# Substitutions in a minibinder against gluconokinase

The target was gluconokinase from Gammaproteobacteria.

Target sequence: MTDVPKLLVVMGVSGSGKTTLARQLADQLDFAFMEADEFHSDEARQKMARAEPLDDEMREPWLNSMCQHLTRHQQSTVLAYSGLRRRHRQRFRELGYDTGFIWLHGQFDDIRRRLDNRQGHYMPASLLTSQFRDLEMPKGETDILMLDIHCNPKQLLTRATAAVSLLYRSA

Starting binder sequence: MKLKLFVKKVDGFYVGLLPGILFTVADSREEAIESFRRNGFDVEVVEEPFKIVDKALEKLPNREEFELEVE

The two are predicted to dock like this:
Amino acid sequence: MTDVPKLLVVMGVSGSGKTTLARQLADQLDFAFMEADEFHSDEARQKMARAEPLDDEMREPWLNSMCQHLTRHQQSTVLAYSGLRRRHRQRFRELGYDTGFIWLHGQFDDIRRRLDNRQGHYMPASLLTSQFRDLEMPKGETDILMLDIHCNPKQLLTRATAAVSLLYRSA
Amino acid sequence: MKLKLFVKKVDGFYVGLLPGILFTVADSREEAIESFRRNGFDVEVVEEPFKIVDKALEKLPNREEFELEVE
Repeated sequence: MTDVPKLLVVMGVSGSGKTTLARQLADQLDFAFMEADEFHSDEARQKMARAEPLDDEMREPWLNSMCQHLTRHQQSTVLAYSGLRRRHRQRFRELGYDTGFIWLHGQFDDIRRRLDNRQGHYMPASLLTSQFRDLEMPKGETDILMLDIHCNPKQLLTRATAAVSLLYRSA
Repeated sequence: MKLKLFVKKVDGFYVGLLPGILFTVADSREEAIESFRRNGFDVEVVEEPFKIVDKALEKLPNREEFELEVE
């Protein structure tokens, strides 16, 4: 099947810039844009509003909801999704899409400093630490391209555009 | 133990490839190398024939893992 819809997942921890880049790429490619945070159940949203942790039982319906949407619509899409666990990344490979990943990655201290330097509230170091701990490093997953976020936003978009052409390069 | 890193210029940008593992893109050779080193990959840059990098790029995405066979 030569016209399989494409799924481009922009993944990374909080503060990596995945949502901004995913919107920019979706606009460039004329793909649909999906934001993973919009697919939480009402129950999960209520727990998060109460600052309660989500468990795997609540994360499974979240993941299922995104996968069902993609399966139903079958249109080329850029998804902004944290993608921290290898088994969760695998779910998006099994949907009949031509799936590729852009992993936005940077050093903890760099991300921490950027978050600390923003106007308003700090992100506590413990929250960022837990996300780095949850991140299963993409080794042996050859459909993932890493982009170092140690660059300005224009450079990041230029490199991401090149990454897309490599992920979907014809044989 | 260091990972073998190959870097090739492709269409005005540089691809850094860890065969069978992961790759990155950058706008210079040095930045492709530093992208891996800054992010915790202990790499050794290897001067290998570009044909090996081209074959690895043809295997992406959802393609068979490409093993580096030159010794």

Every structure and effect on binding described here was computed, so each is a presumably sensible estimate that no measurement backs.

## The strand 3 pairing and the contacts around it

Round 1 tried T24H in the binder's strand 3, where T24 lay against target M146 and hydrogen-bonded to its backbone. Predicted binding was weaker, and the starting sequence remained the working design. The variant could not be placed reliably on the target. Histidine probably could not reproduce the bond made by threonine's short, hydroxyl-bearing side chain.

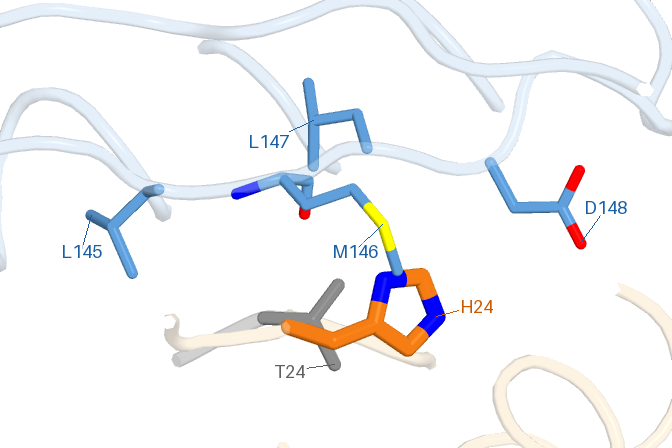
T24H beside target L145, M146, L147 and D148, with the old side chain in gray, the new one in orange and target residues in blue. In every panel, a dashed line is a polar contact in that particular model; the text counts only contacts that most of the models share.

Round 2 made the substitution L60I in binder helix 2, where the leucine grazed target T142, L166 and R169. Predicted affinity was essentially unchanged, and the substitution was not kept. I60 brushed only target T142. Elsewhere, binder E31 gained a salt bridge to target R159, while binder F13 lost contact with target L166. So loose a site could apparently accept either hydrophobic shape.

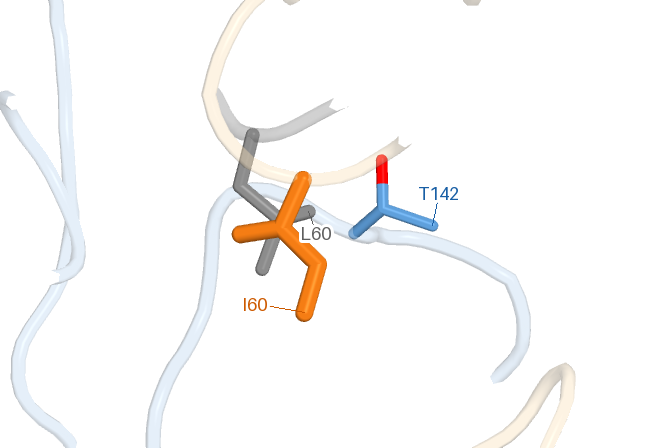
L60I beside target T142.

In round 3, I21R replaced a binder loop residue that rested against target K139. The variant was expected to bind about as well as the working design, which stayed as it was. R21 only skimmed target G140 and E141, and the bridge from binder E31 to target R159 appeared again. The isoleucine's contact probably contributed little.

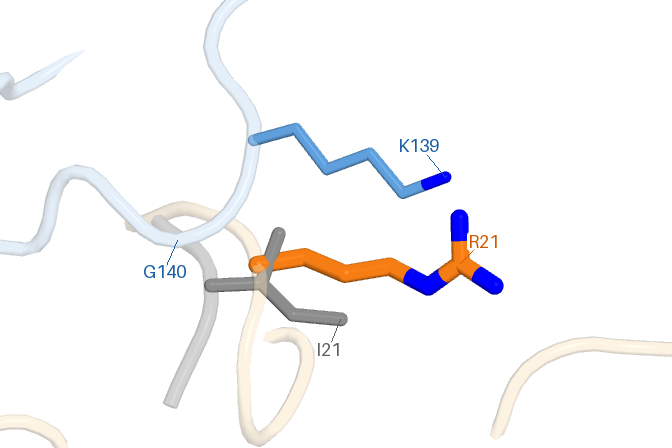
I21R near target K139 and G140.

Round 4 tested R38S in binder helix 1. R38 formed a salt bridge with target D148, leaned on target H150 and hydrogen-bonded through its backbone to target Q107. The variant was inferior by the score and was dropped. No dependable complex emerged, but serine has neither the charge nor the reach of arginine, which likely explains the loss.

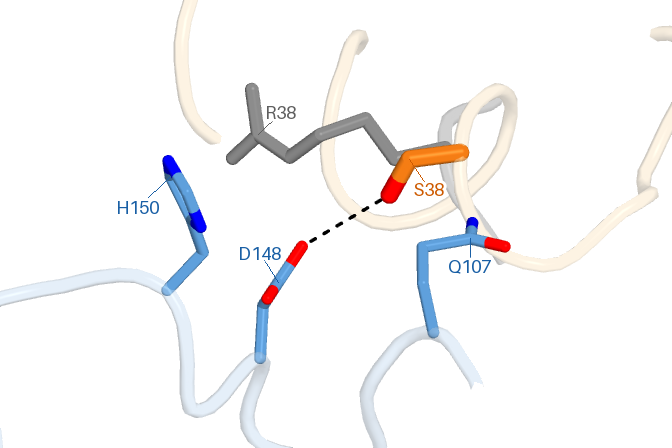
R38S with target Q107, D148 and H150.

## The binder's sheet and its loops

Round 5 combined G20Y+D27W in the loops flanking strand 3. Binder G20 lay just within reach of target G140, and binder D27 sat against target R159 in a salt bridge. Predicted binding was much weaker, and both substitutions were discarded. The binding position became uncertain. Losing the charge pair could have been responsible, as could replacing a flexible glycine with a bulky ring, and the round did not separate them.

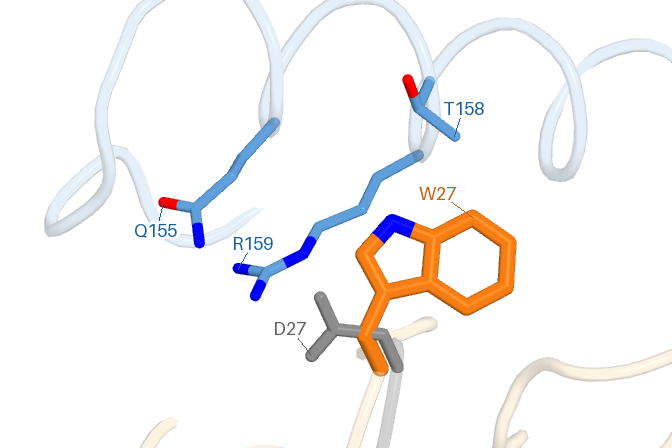
D27W near target Q155, T158 and R159.

Round 6 introduced A26W in strand 3, where the alanine made only glancing contact with target R159. Predicted affinity was far lower, so A26 stayed. There was no trustworthy arrangement to inspect, though tryptophan may have crowded the interface or the binder's own fold. A light contact does not necessarily mean there is room to spare.

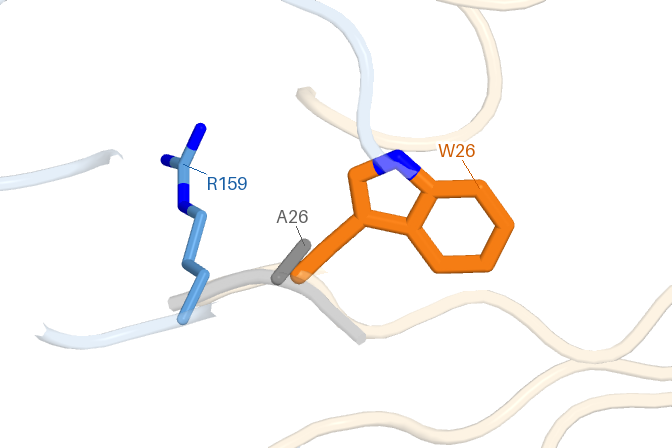
A26W beside target R159.

Round 7 paired T24I+A26G, changing the threonine bonded to target M146 and the alanine near target R159. This design was expected to be a weaker binder and was set aside. Its contacts could not be assigned with confidence. Isoleucine keeps threonine's branching but lacks its hydroxyl, and glycine tends to destabilize strands, so either could have contributed.

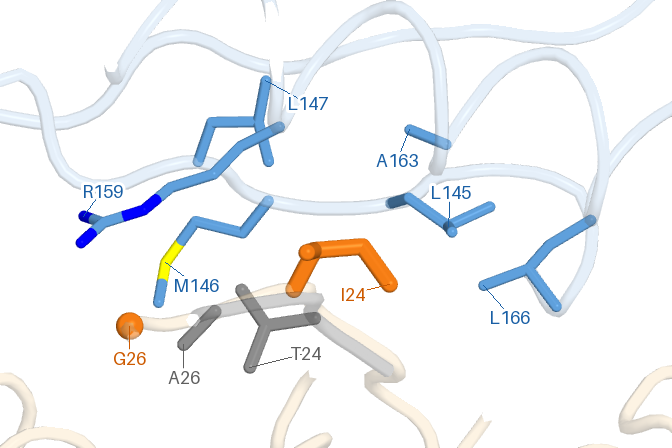
T24I+A26G with target L145, M146, L147, R159, A163 and L166.

In round 8, T24F+L60Q altered the same threonine, along with the helix 2 leucine lying loosely by target T142, L166 and R169. The pair was far inferior by the score and was not retained. Again the binder found no convincing placement. Every replacement of T24 had removed its hydroxyl and added bulk, suggesting a need for a small hydrogen-bonding residue, although only T24H was tested alone. Here, a polar glutamine near target L166 may have added to the cost.

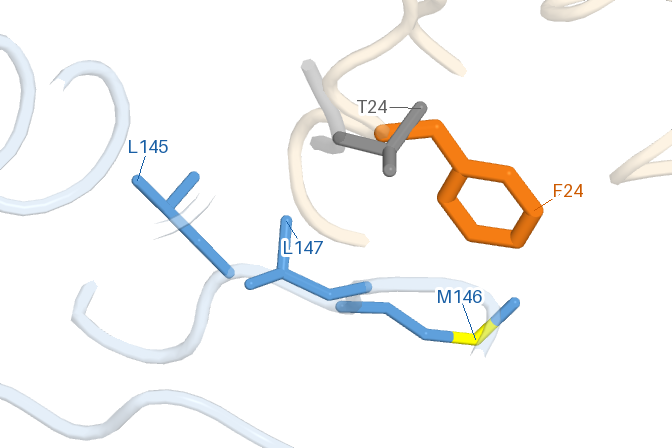
T24F beside target L145, M146 and L147.

Round 9 tried D11Y, at a binder loop aspartate that formed a salt bridge with target R169. Predicted affinity was lower, leaving the starting sequence as the working design. The modelled complex was too uncertain to show what Y11 touched. Removing the negative charge with nothing to compensate was a plausible cause.

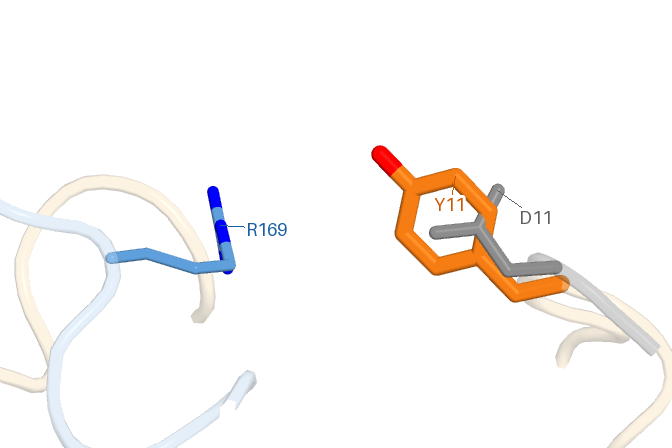
D11Y beside target R169.

## The binder's helices

Round 10 made N39A in helix 1, where the asparagine rested on target H105. Predicted binding was stronger, and this became the working design. A39 still met target H105 and also touched target M146. Binder L57 gained contact with target L166, and binder E31 bridged to target R159, though that bridge had brought no net gain earlier. Alanine favors helices, and its methyl group probably fitted well between the histidine and the methionine.

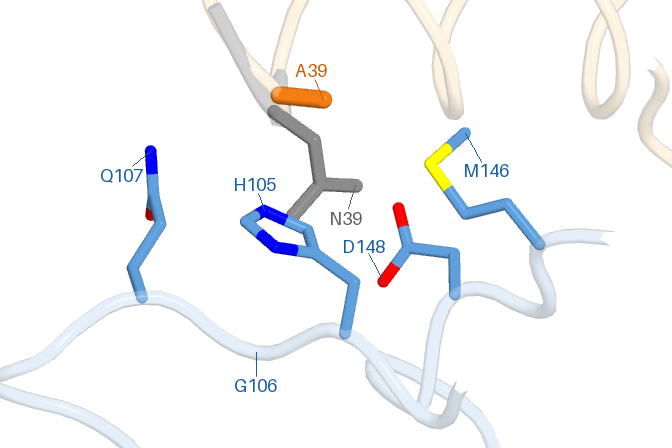
N39A among target H105, G106, Q107, M146 and D148.

Round 11 placed P61R in helix 2, where the proline had only marginal contact with target D143. The result was superior by the score and was carried forward. R61 lay along target R169. Binder L60 now met target D143, binder R63 hydrogen-bonded to the backbone of target L167, and the backbone of binder E64 bonded to target T142, while binder V15 lost contact with target L166. Two arginines offer no charge attraction, so the benefit may have come from removing proline's constraint and letting the neighboring segment settle against the target.

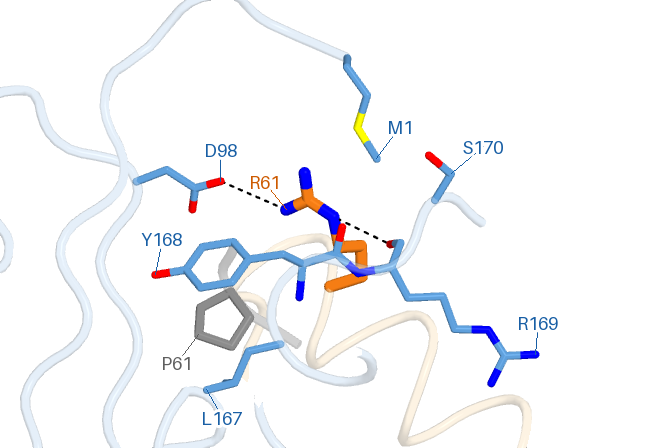
P61R, with the old binder laid onto the new pose, near target D98, L167, Y168 and R169.

Round 12 brought L57I+L60M to the same helix. In the working design, binder L57 touched target L166, and binder L60 lay against target D143, L145, L166 and L167. Predicted affinity was higher, and both substitutions were kept. I57 held on to target L166, while M60 kept the target leucines and left D143. Binder V15 returned to target L166, binder E58 formed a salt bridge with target R169, and binder R61 bonded to the backbone of target S165.

A backbone hydrogen bond between binder G20 and target G140 was lost, as was the bridge from binder D11 to target R169, which was evidently dispensable in this setting. Flexible methionine may have suited the leucine patch, but the gain could not be assigned to either substitution alone.

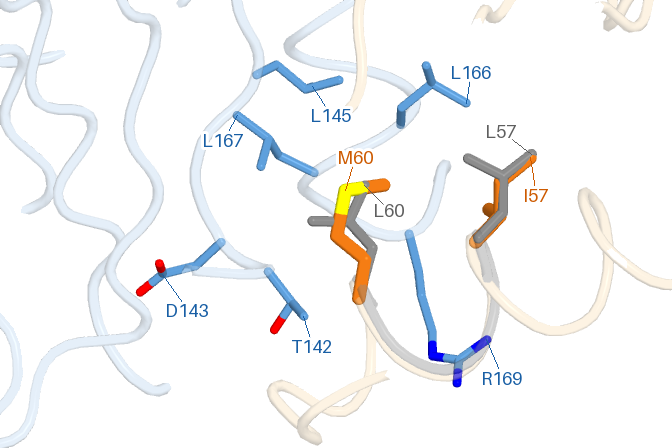
L57I+L60M with target T142, D143, L145, L166, L167 and R169.

Round 13 returned to helix 1 with A39H, replacing the alanine that nestled against target H105 and M146. The variant was expected to be a weaker binder, so A39 remained. H39 nevertheless kept those contacts, reached target G106 and D148, and hydrogen-bonded to target H105 and D148. These added contacts did not explain the outcome. Since alanine outperformed both asparagine and histidine, burying a larger polar group here may cost more than its interactions repay.

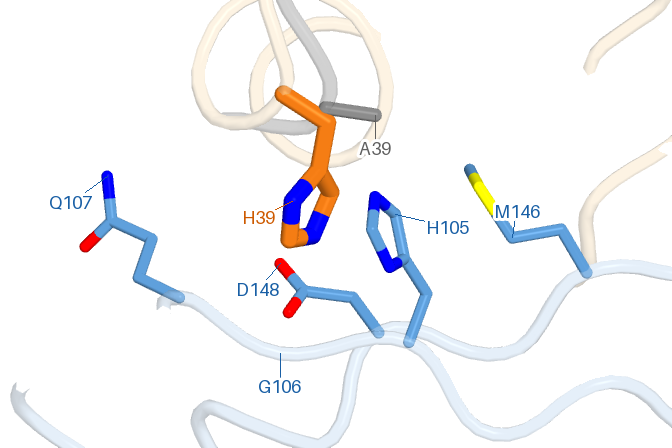
A39H among target H105, G106, Q107, M146 and D148.

## The target loop from K139 to T142

Round 14 tested I21P. By then binder I21 both touched target K139 and shared a backbone hydrogen bond with target G140. Predicted binding was stronger, and proline entered the working design. P21 preserved the bond and sat against target G140 and T142. Binder L22 took up contact with target K139, and binder S35 gained a hydrogen bond to target D148. The proline ring probably held the binder's loop in a shape matching the target's.

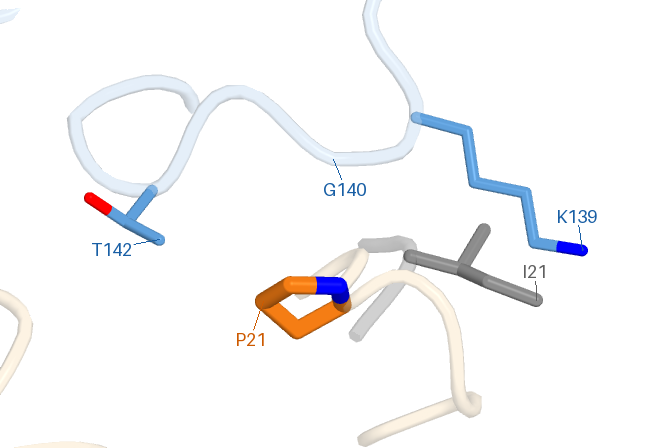
I21P beside target K139, G140 and T142.

Round 15 tried P21L, exchanging the ring that lay against target G140 and T142. Predicted affinity was much lower, and P21 was retained. L21 kept the backbone bond to target G140 and touched target K139, while binder L22 and F41 both lost that lysine. Binder G20 regained its backbone bond to target G140, to no net benefit. With isoleucine and arginine about equal earlier, and leucine well behind proline, loop shape seemed to matter more here than a large side chain.

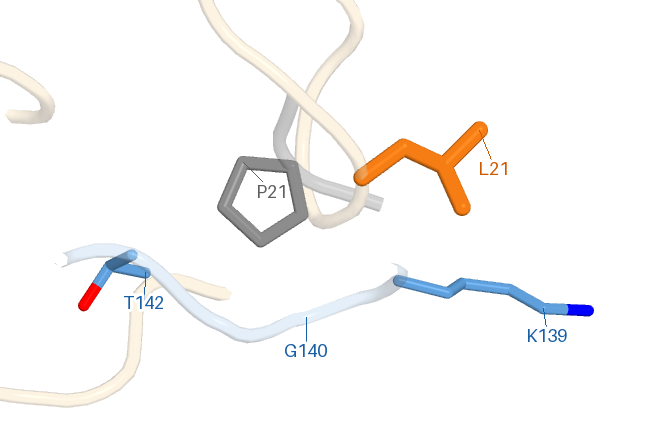
P21L beside target K139, G140 and T142.

## The whole interface

The best design overall was N39A+P61R+L57I+L60M+I21P, reached in round 14. It was expected to be a much stronger binder than the starting design, and its interface was predicted with confidence.

Final binder sequence: MKLKLFVKKVDGFYVGLLPGPLFTVADSREEAIESFRRAGFDVEVVEEPFKIVDKAIEKMRNREEFELEVE

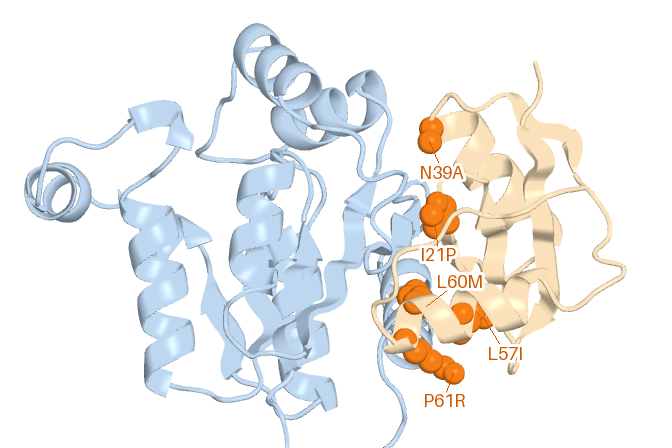
The final complex, with the target in pale blue, the binder in pale orange and the side chains that differ from the start as orange spheres.

The predictions favored a binder built around a strand paired with the target at M146, using the backbone of binder F23 and a small hydroxyl-bearing side chain at position 24. Hydrophobic residues surrounded this pairing: binder L22, F36 and A39 against target M146, and binder F13, V15, I57 and M60 against target L166. Several of these were never varied, so their importance rested on modelled contacts alone.

Toward the edges, the favored design offered complementary charges, with binder R38 for target D148, binder D27 for target R159, and an acidic partner for target R169, first binder D11 and later E58. The predictions also preferred proline at binder position 21, alanine at 39 and arginine over proline at 61. They argued against bulk at 24 or 26, larger polar residues at 39, leucine at 21, and giving up a salt bridge without a replacement.